Scientist: The target is a single-stranded DNA-binding protein from Clostridium, possibly one domain of it: MNKVDLIGRVATKIEVKESKNNKKYIRFRIAVNSFNGREETTTFLSVITWSKSTVDFLEKFVNIGDLVSVSGEIVESRYESESGEVRYYTNIQTSNINLLNKAKEKEIS

The starting design is a 77-residue minibinder: SKRELRKILKKIKRLARKFKKTKSKGKRKRILKKIKRLNREWLRISKGRYFFNLFDYMPRYFSSDELEYLIEPFVNQ

The predicted pose of the binder on its target:
């Protein structure tokens, strides 16, 4: 079983990108709060979607700062830089994102 | 300490309100740089804690490009 469910805030801009194979995708970071037994921590995770409907939804309705749910799986992605360097990254791959709240005004206490 | 974090947030809020009233692109850039420096100080003192306390407030004052610039230290930690 490879399943992950997250709730977090969008931490990078939502930008549609195109792969070498001319497939549209979005990759963004999500800030997720967790509790390590003593104190709250925030983890930033990379999310990717190749689903056309999810790409269209994110582009139209989701902005940096918004609270979203993400359901998907953990994948390892291979990226080759312009200089030919190969890097491996962990992403949460999803076709199931829900907008929970738009960002709003709030004071930090 | 939480006292230091409250002082930083107060400065950020003041700068964010000033930014909203500022029309000059040069002055707006200088304000963003000041806020980003304060965000780095927040990150250092909090050790990555309380990001949502800081970030709940910012999105209404800044564009998506500006927000990405401001929170980059947290995202690329």
């Amino acid at each position: 079983m490879n399943k992950v469910d997250l709730i977090g805030r969008v931490a990078t801009k939502i930008e549609v990108k195109e792969s070498k194979n001319n497939k549209k995708y979005i990759r963004f970071r999500i800030a997720v709060n967790s509790f390590n037994g003593r104190e709250e921590t925030t983890t930033f995770l990379s999310v990717i979607t190749w689903s056309k409907s999810t790409v269209d939804f994110l582009e139209k309705f989701v902005n940096i700062g918004d609270l979203v749910s993400v359901s998907g799986e953990i994948v390892e992605s291979r990226y080759e830089s312009e200089s030919g360097e190969v890097r491996y990254y962990t992403n949460i791959q999803t076709s199931n994102i829900n907008l929970l709240n738009k960002a709003k005004e709030k004071e930090i206490s | 300490s939480k006292r230091e974090l409250r002082k930083i947030l107060k400065k950020i809020k003041r700068l964010a309100r000033k930014f909203k009233k500022t029309k000059s692109k040069g002055k707006r850039k200088r304000i963003l740089k000041k806020i980003k420096r304060l965000n780095r100080e927040w990150l250092r003192i909090s050790k990555g804690r309380y990001f949502f306390n800081l970030f709940d407030y910012m999105p209404r004052y800044f564009s998506s490009d500006e927000l990405e610039y401001l929170i980059e230290p947290f995202v690329n930690q």

How does it sit?

Colleague: Every structure and binding effect here is predicted by computation, not measured. Binder helix 3 lays F51, F52 and F55 over target strand residues including R9, A31, T42 and F44, while its P59 meets target A103. Helix 4 sets L67, I71, F74 and V75 against target I64, A11, F44 and R29. Salt bridges join binder R49, D56 and D65 to target E39, R9 and K13, respectively.

Scientist: What do R49->Q and L67->Y do in the first round?

Colleague: Predicted affinity is lower. Glutamine cannot keep the loop arginine's salt bridge to target E39, and tyrosine may be too bulky where leucine meets target I64. Both are inferences, since the variant has no reliable pose.

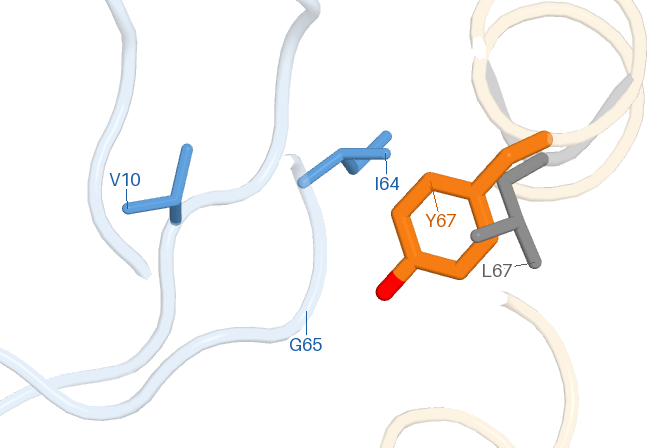
L67->Y, overlaid on the earlier pose near target V10, I64 and G65, with the old side chain gray, the new one orange and target residues blue. These views use one predicted model apiece and draw its polar contacts as dashes; the text follows the consensus of the predictions, so the two can differ.

Scientist: And R49->Q with F51->L?

Colleague: That pair is computed to be unfavorable. Besides removing the same charge, it shrinks a helix 3 side chain covering target A31, T42 and F44. Leucine may cover less, but the variant's placement is uncertain.

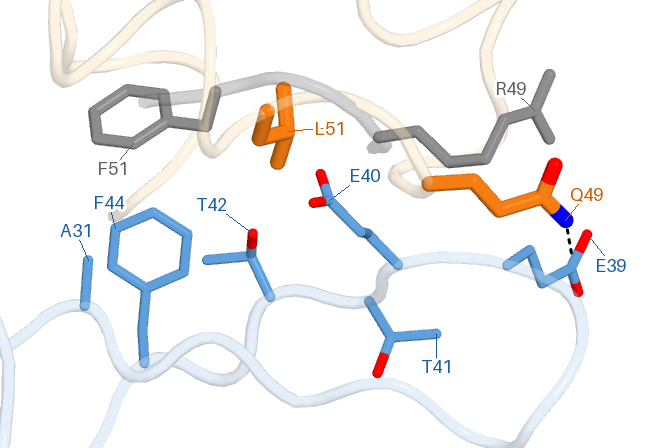
R49->Q and F51->L beside target A31, E39, T42 and F44.

Scientist: What about S64->W and V75->A in helix 4?

Colleague: They lower predicted affinity. The serine only grazes target K13, N63 and I64, whereas the valine rests against target A11, R29 and F44. Alanine offers less surface and tryptophan needs more room, though without a dependable pose neither explanation can be checked.

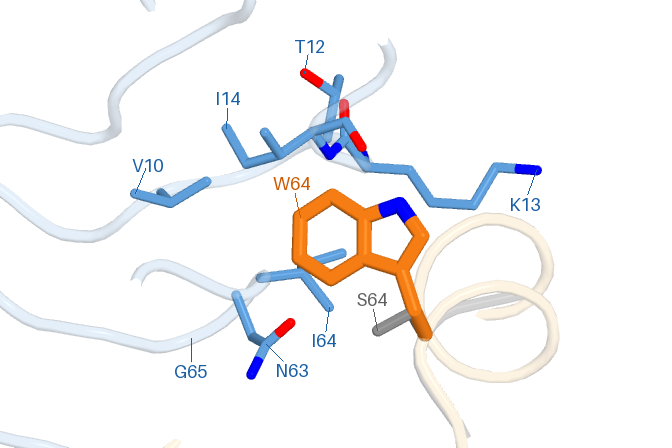
S64->W, overlaid on the earlier pose near target K13, N63 and I64.

Scientist: How do L54->Y and E68->R fare?

Colleague: Predicted affinity is lower here too, with the pose unresolved. Binder L54 has no lasting target contact, but E68 lies along target K13 and hydrogen-bonds to its backbone. Arginine would put a positive charge beside that lysine, a plausible cost.

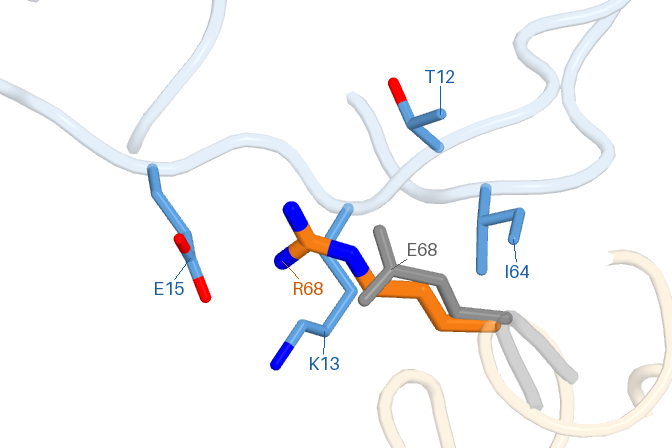
E68->R, overlaid on the earlier pose near target T12, K13 and E15.

Scientist: Suppose the edits are Y50->G and I71->T?

Colleague: The combination is computed to be unfavorable. The loop tyrosine just brushes target E40, and the isoleucine covers target A11. Glycine could loosen the loop and threonine is less hydrophobic, but no trustworthy pose emerges to confirm either effect.

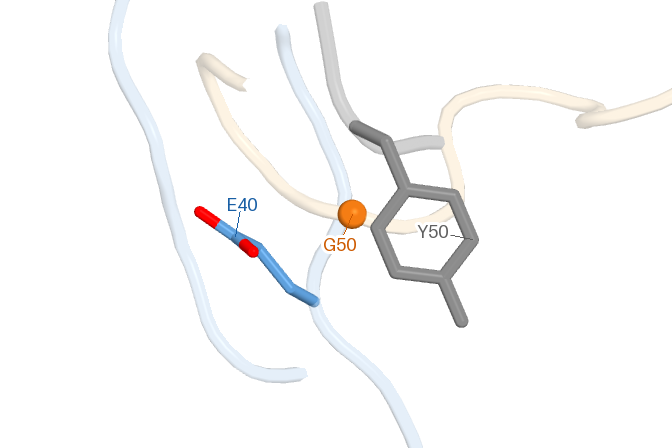
Y50->G, overlaid on the earlier pose beside target E40.

Scientist: What happens with R49->N and R60->E?

Colleague: Predicted affinity is lower, and the binder's position is again uncertain. Asparagine gives up the charge pairing with target E39. Binder R60 only skims target K104, E105 and K106, so the effect of reversing its charge is hard to read. The starting design remains the current lead.

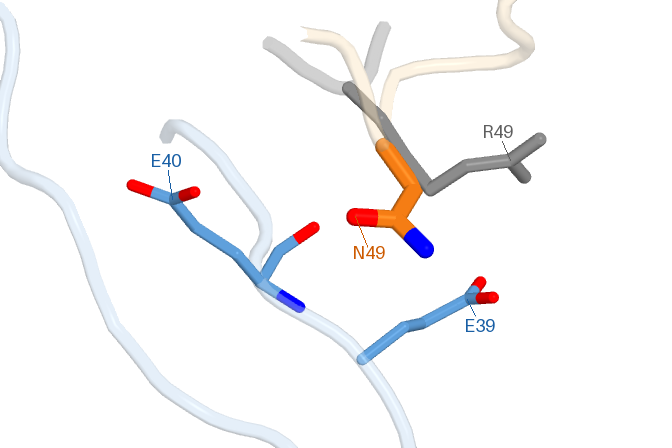
R49->N, overlaid on the earlier pose near target E39 and E40.

Scientist: And F52->M with P59->I, both in helix 3?

Colleague: Predicted affinity is much higher, and this becomes the current lead. Methionine keeps the phenylalanine's contacts with target R9, A31 and N33. Isoleucine retains the proline's contact with target A103, adds target G65, and makes a backbone hydrogen bond to target K104, although binder V75 leaves target A11. A flexible methionine may fit more easily, and replacing proline frees a backbone NH, but the credit cannot be divided.

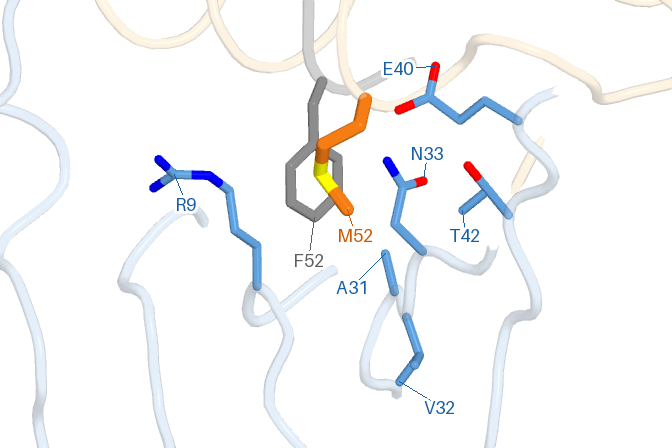
F52->M among target R9, A31, N33 and T42.

Scientist: From that lead, what do F74->M and V75->W give?

Colleague: They are computed to be strongly unfavorable. Methionine still meets target F44, but without ring-to-ring contact. Tryptophan stays against target R29 and F44, reaches target T12 and hydrogen-bonds to the backbone of target A11, yet the valine's backbone bond to R29 disappears. The new contacts apparently do not make up for the old fit.

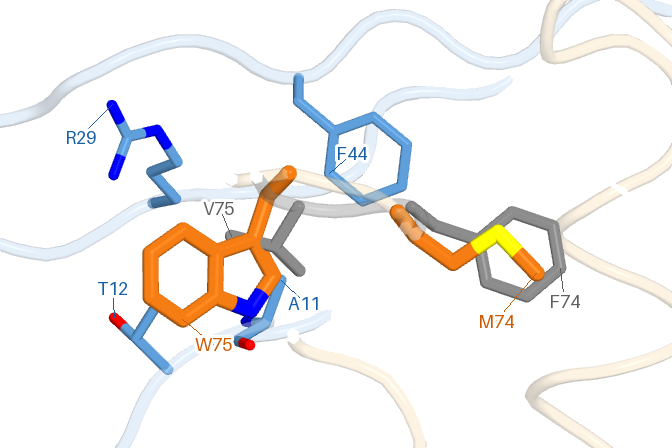
V75->W and F74->M against target A11, T12, R29 and F44.

Scientist: How about S64->Y and D65->W?

Colleague: Predicted affinity comes out lower. Tyrosine makes fuller contact than serine, lying against target N63, I64 and K104. Tryptophan, however, finds no stable partner, so the aspartate's salt bridge to target K13 goes, along with binder E68's bond to that lysine's backbone. Those polar losses may outweigh the added packing.

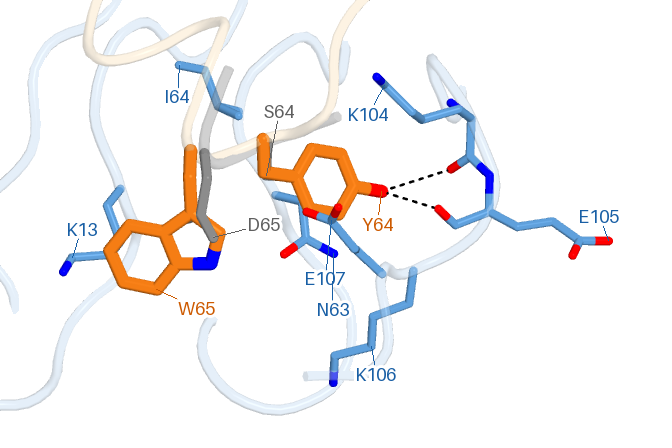
S64->Y and D65->W near target K13, N63, I64 and K104.

Scientist: What if F55->A accompanies E68->R?

Colleague: Predicted affinity is far lower. Alanine removes the ring that lies over target R9 and G65, and arginine again brings like charge near target K13. A glycine leaves room that a large neighbor can fill, so losing the ring could be costly, but there is no reliable pose or single edit to show it.

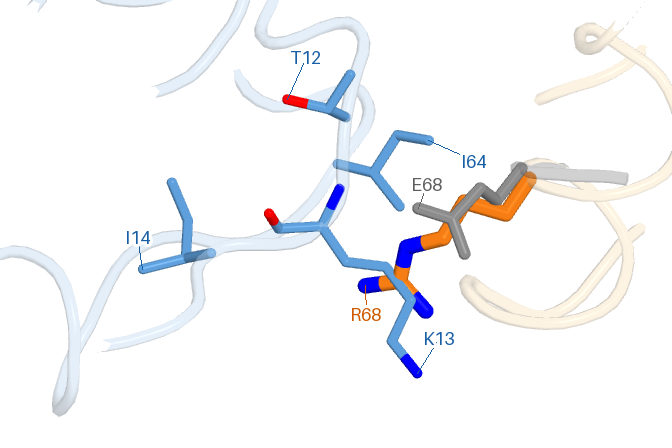
E68->R, overlaid on the earlier pose near target T12, K13 and I64.

Scientist: What does a round with M52->F and I59->A show?

Colleague: It is computed to be unfavorable. The restored phenylalanine touches more than methionine does, adding target V32 and T42. Alanine only grazes target G65, A103 and K104, and the backbone bond to K104 is lost. Alanine also has a backbone NH, which suggests that isoleucine's bulk matters, though methionine may simply suit position 52 better.

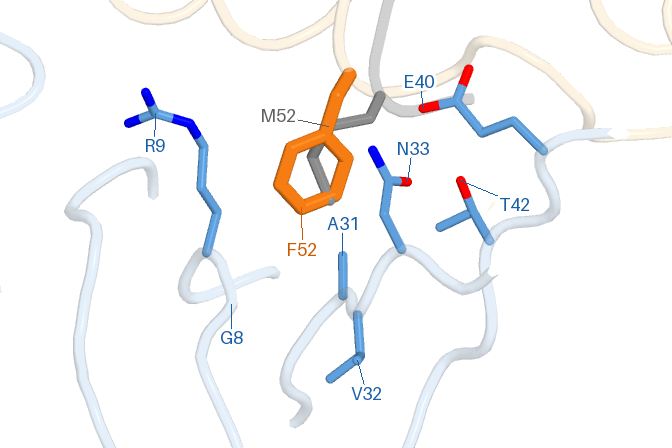
M52->F among target R9, A31, V32, N33 and T42.

Scientist: And D56->T with M58->L?

Colleague: These are computed to be favorable, and both carry forward into the current lead. Threonine rests against target R9 in place of the aspartate's salt bridge, while neither residue at binder position 58 holds a target contact. An exposed salt bridge can be worth little because water competes for both charges, but the contacts do not really explain the gain.

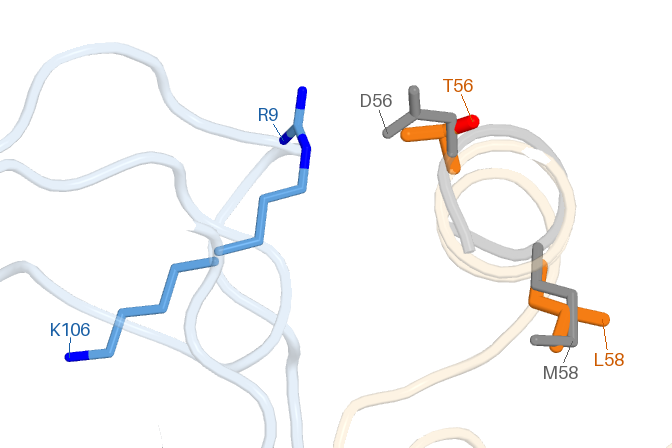
D56->T and M58->L with target R9 and K106.

Scientist: What comes of D65->P and F74->L?

Colleague: Predicted affinity is sharply lower. Proline loses the salt bridge to target K13, and leucine hardly reaches target F44. Binder E68 also loses its bond to the K13 backbone, and binder V75 comes away from target R29. Helix 4 seems to loosen at both ends.

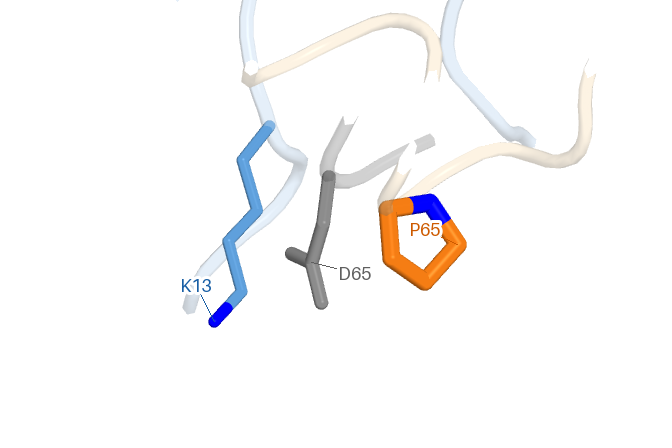
D65->P beside target K13.

Scientist: How do G48->N and N53->R turn out?

Colleague: Predicted affinity is higher, making this the current lead. Where the loop glycine only brushes target T42, asparagine lies against T42 and F44 and bonds to the T42 backbone through both its own backbone and its side chain. Arginine in helix 3 turns a faint contact with target E40 into a salt bridge. Binder Y50 now meets target E39 and E40 and pairs with the E40 backbone, although binder E68 loses its bond to target K13. The loop appears to zip along the strand's edge, with neither edit isolated as the cause.

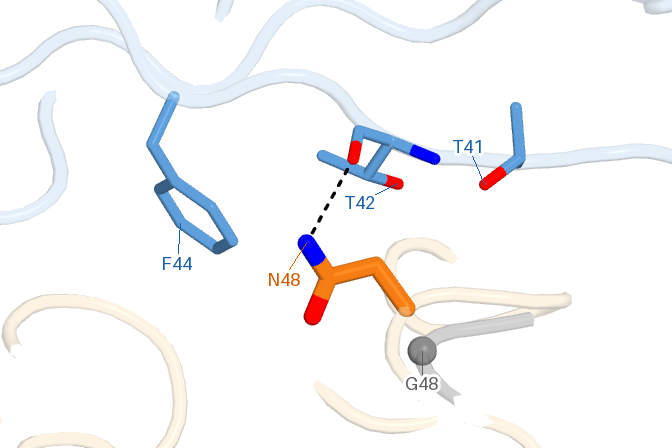
G48->N alongside target T41, T42 and F44.

Scientist: What about K20->E with I71->T?

Colleague: The pair is computed to be unfavorable. Binder position 20, in helix 1, makes no lasting target contact either way. Threonine only skims target A11 and I64, where isoleucine sits firmly on A11, and binder V75 picks up target T12. Lost hydrophobic cover would fit both I71->T rounds, though the charge reversal could also contribute.

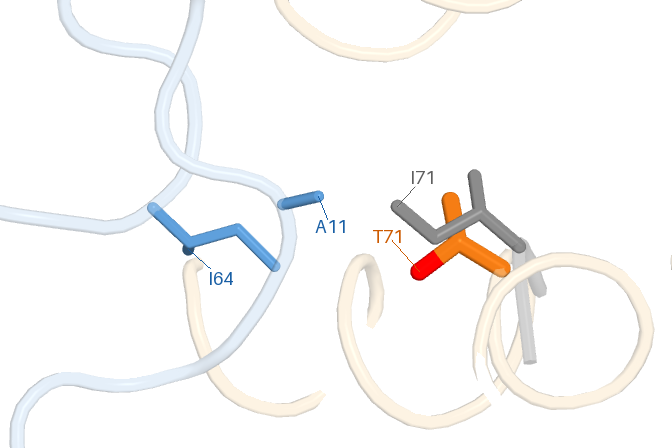
I71->T near target A11 and I64.

Scientist: And R49->Q with L67->E?

Colleague: Predicted affinity is much lower. Glutamine still touches target E39 but forms no salt bridge, and neighboring binder N48 loses its side-chain bond to target T42 and its packing against T42 and F44. Glutamate stays on target I64 and gains a salt bridge to target K106, while binder S64 settles against I64. The arginine may brace the loop, or a charge may sit poorly against that target isoleucine.

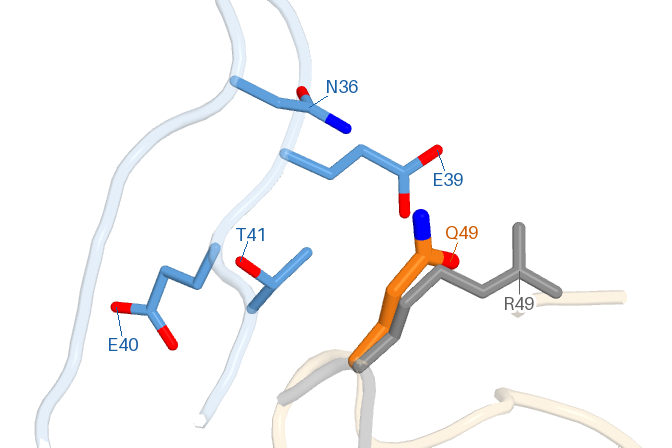
R49->Q near target N36, E39, E40 and T41.

Scientist: Which design is best overall?

Colleague: The one carrying G48->N, F52->M, N53->R, D56->T, M58->L and P59->I. Its predicted affinity is much higher than the starting design's, and its interface is modelled with confidence.

Its sequence is: SKRELRKILKKIKRLARKFKKTKSKGKRKRILKKIKRLNREWLRISKNRYFMRLFTYLIRYFSSDELEYLIEPFVNQ

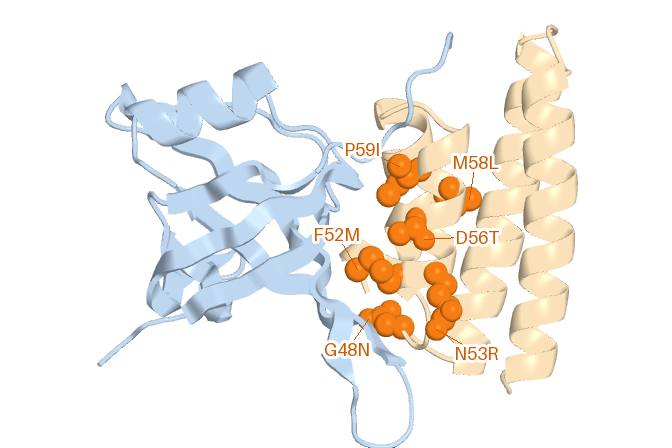
The whole final complex, with the target pale blue, the binder pale orange and side chains that differ from the start as orange spheres.

Scientist: So what does this target want from a binder?

Colleague: The predictions favor a hydrophobic center with polar anchors around it, though the edits come in pairs and individual roles are inferred. In helix 3, that means aromatic F51 on target T42 and F44, flexible M52 on target R9, A31 and N33, aromatic F55 on target R9 and G65, and branched I59 on target G65 and A103. Neutral T56 suffices beside target R9. In helix 4, they favor hydrophobic L67 and I71 on target I64 and A11, the F74 ring on target F44, and compact V75 on target R29 and F44.

Around that center, they favor binder N48 and Y50 hydrogen-bonding to the backbone of target T42 and E40, positive R49 and R53 facing target E39 and E40, and acidic D65 and E68 beside target K13. They argue against removing those charges, shrinking the central hydrophobic side chains, making them polar, or putting large aromatics at binder positions 64, 65, 67 and 75, even when a replacement adds contacts.